The binder covered a loop-rich surface of phosphatidylethanolamine-binding protein, where tryptophans and a proline lay among polar and charged side chains.

Target sequence: MAFTLTSEAFKNNGNIPVKYTCQGEDRSPPLTWSNVPDGTQSFVLIVDDPDAQSGNWVHWVLFNISQSIHGLDENTTLPSGATSGLNSWDKTGYGGPCPPSGTHRYQFKLYALDTTLSLGSEARKTDIMNAMQNHILAETKLVGLYSKT

Starting minibinder, 74 residues: MSEREREFLRNLTEEQRKLLEEILMLMFLAEKGDEEARKELQGKIQEFFEVYSAFLGEDVDPEQFMKFLRALQA

Predicted complex (target, then binder):
Amino acid sequence: MAFTLTSEAFKNNGNIPVKYTCQGEDRSPPLTWSNVPDGTQSFVLIVDDPDAQSGNWVHWVLFNISQSIHGLDENTTLPSGATSGLNSWDKTGYGGPCPPSGTHRYQFKLYALDTTLSLGSEARKTDIMNAMQNHILAETKLVGLYSKT
Amino acid sequence: MSEREREFLRNLTEEQRKLLEEILMLMFLAEKGDEEARKELQGKIQEFFEVYSAFLGEDVDPEQFMKFLRALQA
Repeated sequence: MAFTLTSEAFKNNGNIPVKYTCQGEDRSPPLTWSNVPDGTQSFVLIVDDPDAQSGNWVHWVLFNISQSIHGLDENTTLPSGATSGLNSWDKTGYGGPCPPSGTHRYQFKLYALDTTLSLGSEARKTDIMNAMQNHILAETKLVGLYSKT
Repeated sequence: MSEREREFLRNLTEEQRKLLEEILMLMFLAEKGDEEARKELQGKIQEFFEVYSAFLGEDVDPEQFMKFLRALQA
């Protein structure tokens, strides 16, 4: 069975409801994951938009999610043990889809790690990616689509 | 601020200059706790990032872009 990330709010490659976007309430969507690898000590969640100019607009950096947590409620508070790093607006926390034009893909990438990361809330995606090297047990991706109306 | 970024500013259209001015005003309001400004800012920042990226070319980093905007506030 594969390590899998899902949302009850949208299907993989489905449309992200407006509630979770800049045109709505800008809430983080509910997430659930399963089939966690043996040896997992923490999770990392990185949400980004590969269709933005440069292919690198980061919407959420969340790391050191406790191994005992296998989901996040809608509009989650910081999970036990976790740290929120900086998104591309230089803010901690979730920033919802807000594509200037067209339909963009929003990648919710979840990593199961065999360690925790010694980083603080000023960490960015690149810092997390560097620190995760050689510690990734599994990764999974959920893709949501959004275009402004 | 780099010379490329100064050149970028000199090459803004009137419409792009108005968008930049609006962004800087929204950044100020959001820093004061204006939640409506914060939400409006999210989209406009990404819109202007496309303008900035198109001028500066490939490999533009959002971190570099946000640093540029903050320098304009000073």

All structures and binding effects here were model predictions, and experiments might show otherwise. The binder met the target mainly through its third and fourth helices. Each variant was made from the best design so far, called the parent, and changes were kept only where stated.

The first variant was Glu47Phe/Val60Asn. Glu47, in helix 3, grazed target Pro100, and the backbone of loop residue Val60 hydrogen-bonded to target Ser54. The variant was predicted to associate less readily than the parent. Phe47 rested against Pro100 and Asn60 kept the backbone bond, so the contacts did not explain the decline.

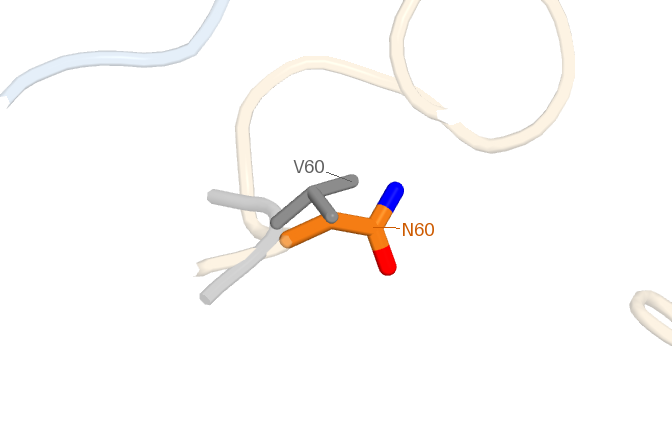
Val60Asn, with the old side chain gray and the new one orange; target residues, blue in other close-ups, were too distant to draw. Here and below, any dashes link polar atoms that lie close in one sampled model; the text follows the consensus of the predictions, so the two can differ.

Arg70Leu replaced a helix 4 arginine that formed a salt bridge with target Asp90. Predicted binding was severely impaired. The model could not place the binder reliably. Leucine cannot pair with a carboxylate, which suggested that the charge pair had helped anchor this helix.

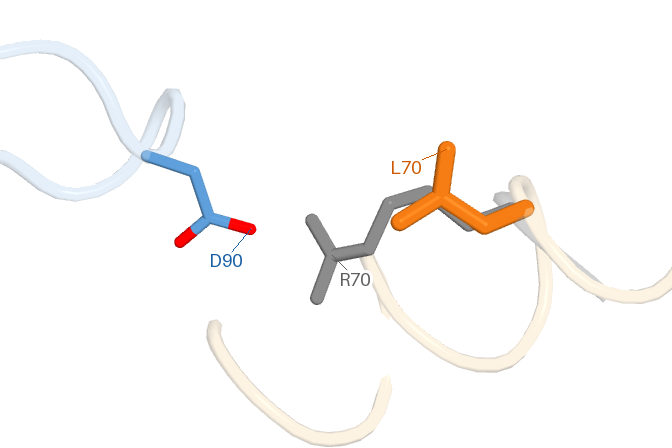
Arg70Leu beside target Asp90, overlaid on the parent's pose.

Lys39Phe altered a helix 3 lysine that hydrogen-bonded to the backbone of target Gly24. Introducing it brought a decline in computed binding. The ring lay against target Asp26, while binder Arg38 lost its salt bridge to that aspartate and Val60 lost its bond to target Ser54. The bulky ring may have disturbed the local fit.

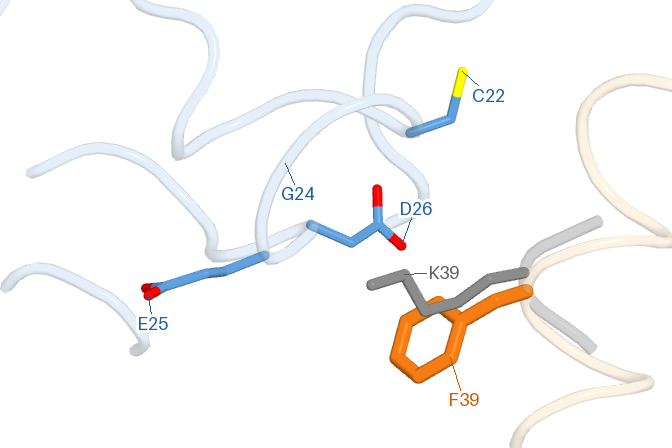
Lys39Phe with target Cys22, Gly24, Glu25 and Asp26.

Ser53Thr/Pro62Tyr changed a helix 3 serine touching target Gln53 and a helix 4 proline seated against target Trp57 and Ser88. The binder's modelled hold loosened sharply. No dependable pose emerged. Tyrosine may have been too large for the proline's site, but the two changes could not be judged separately.

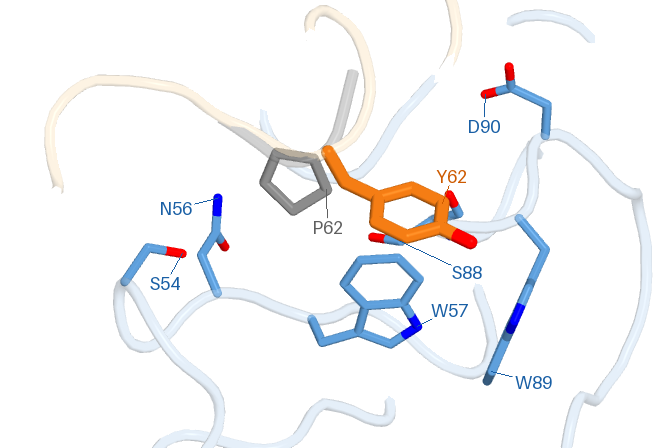
Pro62Tyr overlaid on the parent's pose, near target Trp57, Ser88 and Trp89.

Ser53Asn changed only the serine beside target Gln53. The model estimated that binding was greatly diminished. Asparagine merely brushed target Gln53 and Ser54, and the backbone bond from binder Val60 to Ser54 disappeared. The site possibly suited only a small side chain, though the contacts hardly explained so large a drop.

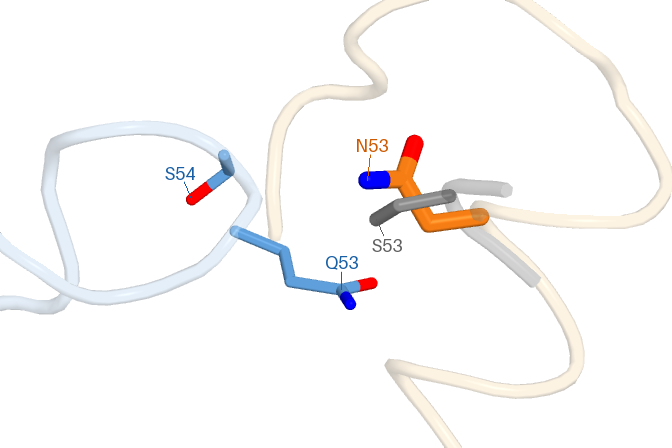
Ser53Asn with target Gln53 and Ser54.

Glu50Asp shortened a helix 3 side chain that lay against target Pro100. This variant was expected to associate less readily than the parent. Asp50 contacted target Gln53 instead. Since the charge was the same, glutamate's extra methylene probably supplied the reach to the proline ring.

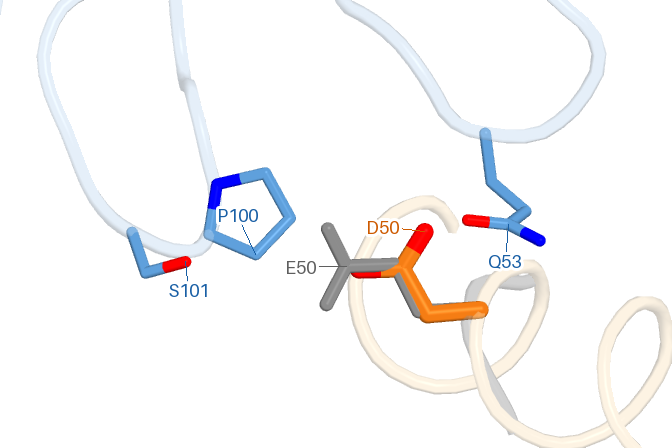
Glu50Asp with target Gln53, Pro100 and Ser101.

Phe28Arg/Gln46Arg came next. Phe28, in helix 2, had no stable target contact, whereas Gln46, in helix 3, sat among target Trp57, Trp89 and Pro100. Predicted binding improved, and the variant became the parent. Arg46 kept that packing and added a salt bridge to target Asp49, while Arg28 made no lasting contact. Binder Gln42 gained a hydrogen bond to the backbone of target Gly96, although Arg38 and Lys39 lost their bonds to target Asp26 and Gly24. The new charge pair was the likeliest benefit, but neither change was tried alone.

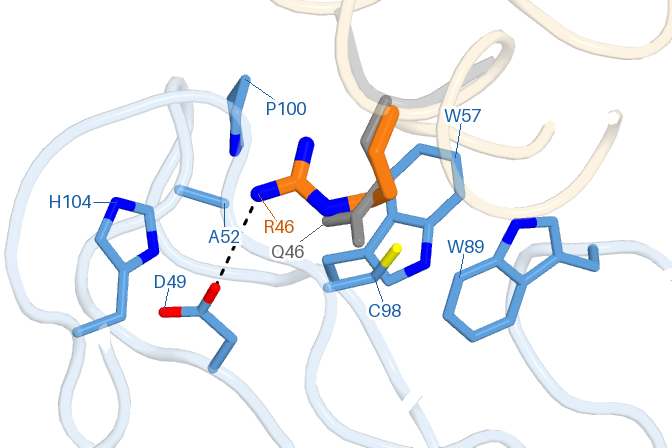
Gln46Arg with target Asp49, Trp57, Trp89 and Pro100.

Arg46His replaced the new arginine that reached past the tryptophans to target Asp49. The result was a steep decline in computed binding. Histidine touched target Trp57 and Pro100 and hydrogen-bonded to the backbone of Cys98, but the salt bridge and Trp89 contact vanished, as did the bond from binder Gln42 to Gly96. A shorter, mostly neutral side chain apparently could not stand in for arginine.

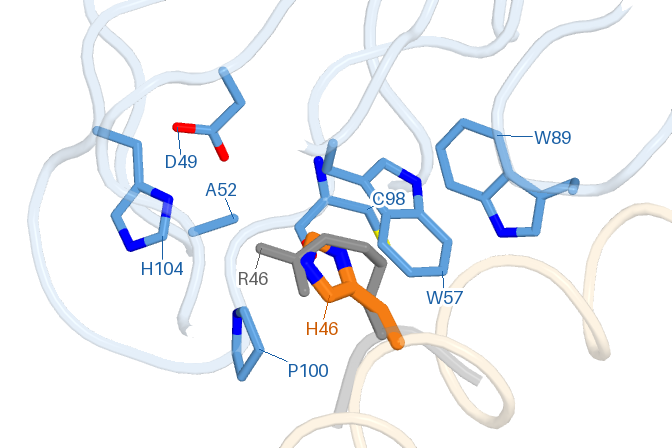
Arg46His with target Asp49, Trp57, Cys98 and Pro100.

Phe49Pro removed a helix 3 ring that leaned on target Trp57. The predicted hold on the target became far looser. The complex could not be modelled with confidence. Proline lacks both the aromatic surface and a backbone amide hydrogen, so it may have cost packing and distorted the helix.

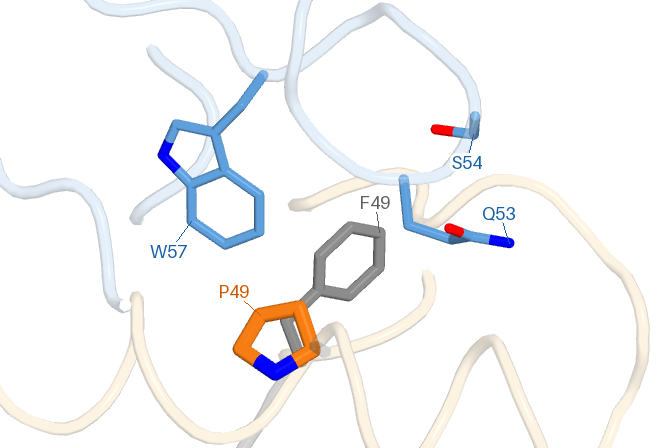
Phe49Pro overlaid on the parent's pose, with target Gln53, Ser54 and Trp57.

Lys39Leu changed a lysine that by now only skimmed target Gly24. The model estimated stronger binding, and the change was carried forward. Leucine nestled against target Cys22 and Asp26, and binder Arg38 regained its salt bridge with Asp26. Unlike phenylalanine, it seemed to add nonpolar contact while leaving room for that pair.

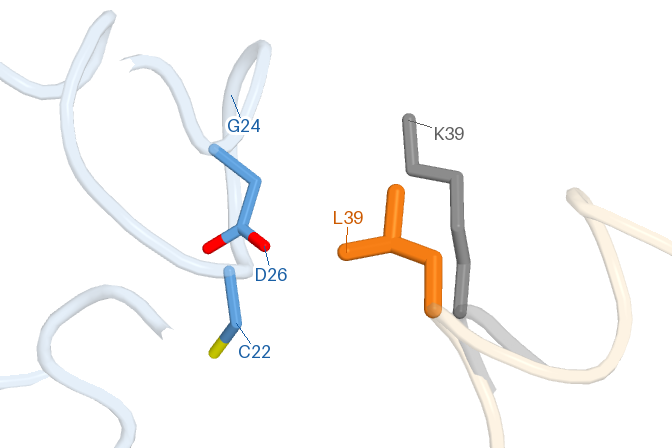
Lys39Leu with target Cys22, Gly24 and Asp26.

Gln42Gly/Arg46Lys altered neighbouring turns of helix 3. Gln42 hydrogen-bonded to target Asp26 and met Trp89 through packing and a backbone bond, while Arg46 paired with target Asp49. The variant was predicted to associate far less readily than the parent. Its placement was uncertain. Glycine removes the side chain and can destabilize a helix, and lysine lacks arginine's flat, branched tip; either could have contributed.

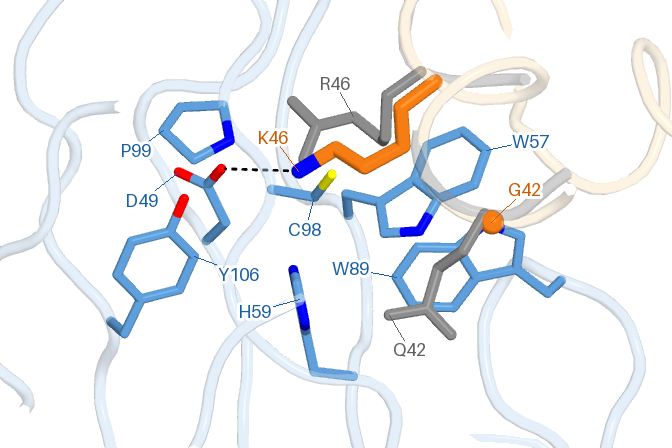
Gln42Gly/Arg46Lys with target Asp49, Trp57, His59 and Trp89.

Phe49Tyr added a hydroxyl to the ring on target Trp57. Predicted binding was roughly preserved, and the parent kept phenylalanine. Tyrosine stayed on Trp57 and hydrogen-bonded to target Ser54 and the backbone of Gln53. Those bonds may only have repaid the cost of displacing water.

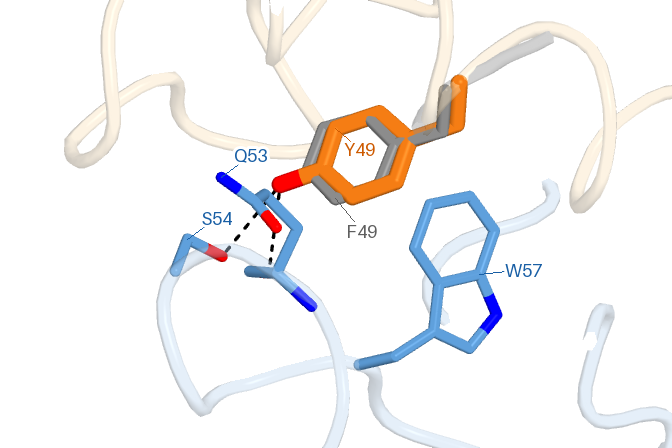
Phe49Tyr with target Gln53, Ser54 and Trp57.

Gln42Met replaced the glutamine that bonded to target Asp26 and lay against Trp89. Introducing it gave an improvement in computed binding, and this variant became the parent. Methionine retained the backbone bond to Trp89 and fitted among target Cys22, Asp26, Trp89 and Gly95. Broader packing by a flexible nonpolar chain probably outweighed the lost side-chain hydrogen bond.

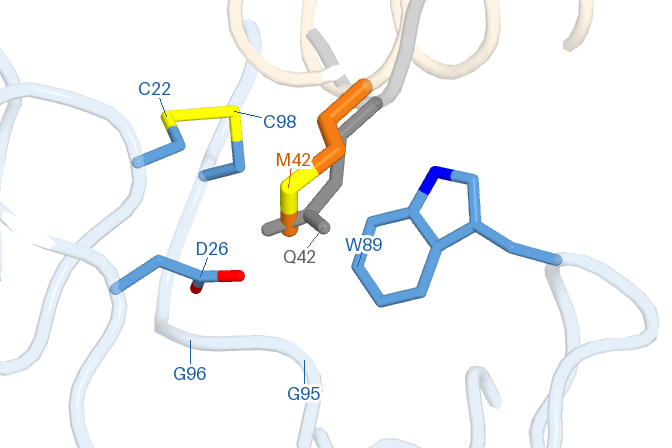
Gln42Met with target Cys22, Asp26, Trp89 and Gly95.

Met42Ala/Arg46Met trimmed the methionine in that niche and removed the charge facing target Asp49. The binder's modelled hold loosened. Ala42 kept only its contacts with target Trp89, and Met46 lay among Trp57, Trp89 and Pro100 without a salt bridge. Both losses plausibly mattered, even though binder Phe65 came back against Trp57.

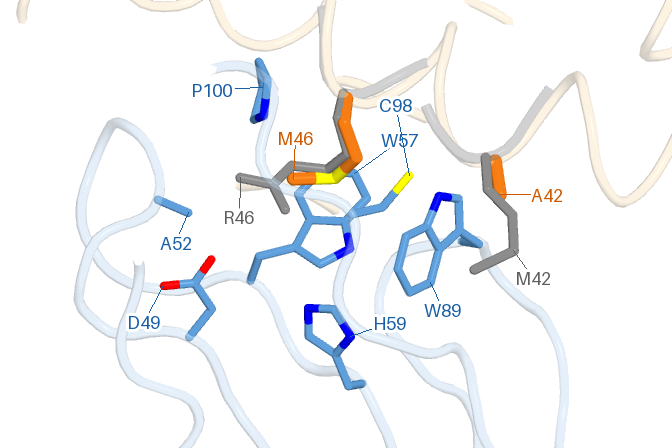
Met42Ala/Arg46Met with target Asp49, Trp57, Trp89 and Pro100.

Ile45Leu reshaped a helix 3 side chain touching target Trp57 and Trp89. The model estimated essentially unchanged binding, and isoleucine stayed. Leucine touched only Trp89, and binder Met66 lost its contact with that ring. The interface seemed to tolerate some rearrangement of this nonpolar packing.

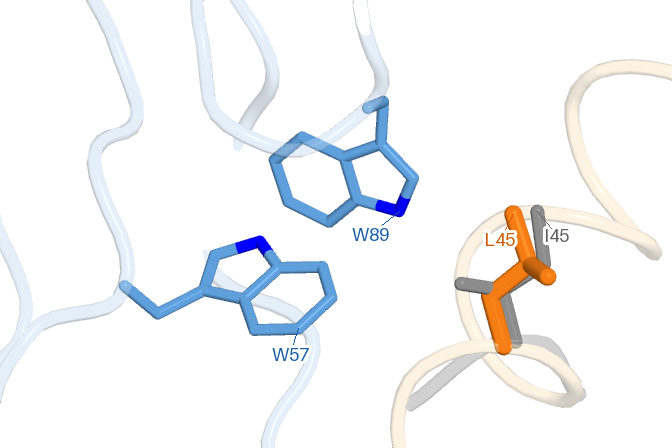
Ile45Leu with target Trp57 and Trp89.

Arg46Tyr put an aromatic ring in place of the arginine paired with target Asp49. The variant was expected to associate less readily than the parent. Tyrosine hydrogen-bonded to Asp49, kept the earlier packing and also reached target Ala52, His59, Cys98 and Pro99, while binder Met42 gained contact with target Gly96. The wider contact apparently did not make up for the missing charge.

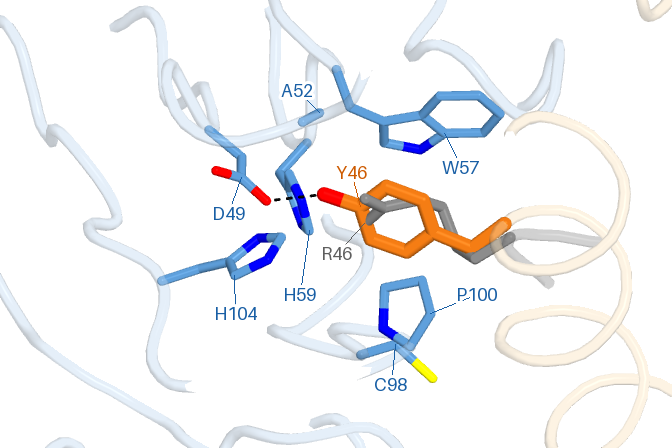
Arg46Tyr with target Asp49, Ala52, Trp57, His59 and Pro100.

Pro62Leu changed the proline set against target Trp57 and Ser88. Predicted binding was heavily impaired. Leucine kept Trp57 but lost Ser88; binder Met66 left target Trp89, and Arg46 picked up target Cys98. The same Met66 contact had been lost without penalty under Ile45Leu, so proline's compact shape or backbone rigidity was the likelier explanation.

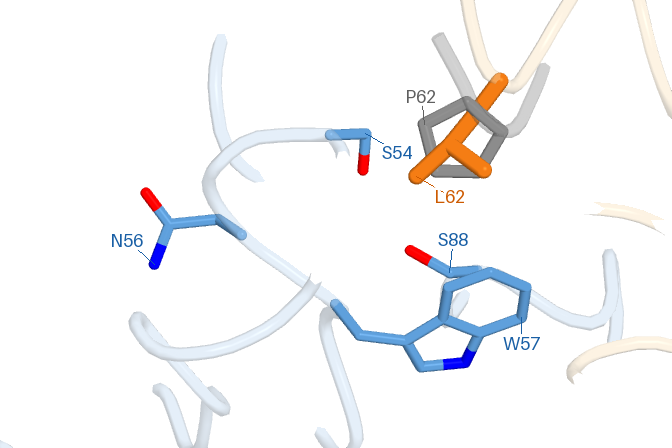
Pro62Leu with target Ser54, Asn56, Trp57 and Ser88.

The best design was Phe28Arg/Lys39Leu/Gln42Met/Gln46Arg. It was predicted to bind far better than the starting design, with a confidently modelled interface.

Final sequence: MSEREREFLRNLTEEQRKLLEEILMLMRLAEKGDEEARLELMGKIREFFEVYSAFLGEDVDPEQFMKFLRALQA

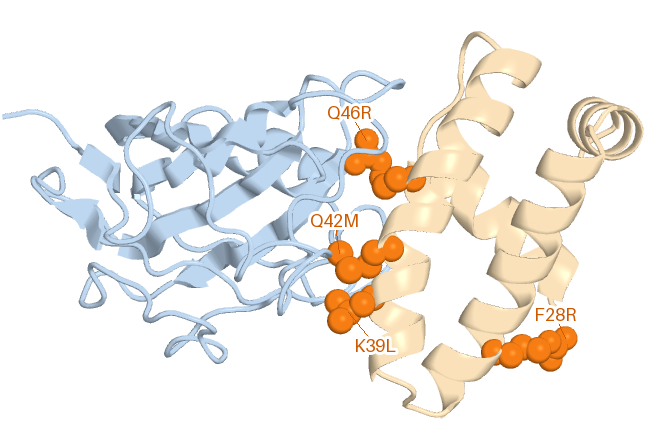
The final complex, with the target pale blue, the binder pale orange and the side chains that differ from the start as orange spheres.

Overall, the predictions favored a binder that covered target Trp57 and Trp89 with nonpolar side chains and met the nearby aspartates with arginines. On helix 3, that meant arginine at 46 reaching target Asp49, methionine at 42 filling the niche beside Trp89, and leucine at 39 leaving Arg38 free to pair with target Asp26. Position 45 accepted isoleucine or leucine, and 49 accepted phenylalanine or tyrosine. Glutamate's length was preferred at 50 and a small serine at 53. On helix 4, the predictions favored keeping Pro62 and the Arg70 salt bridge to target Asp90. Binder Glu63 paired with target Arg124 and Met66 lay on target Trp89 and Asp90, but neither was varied. The predictions argued against neutral replacements at 46 or 70, phenylalanine at 39, proline at 49 and larger residues at 53 or 62, and extra contacts alone did not guarantee better computed binding.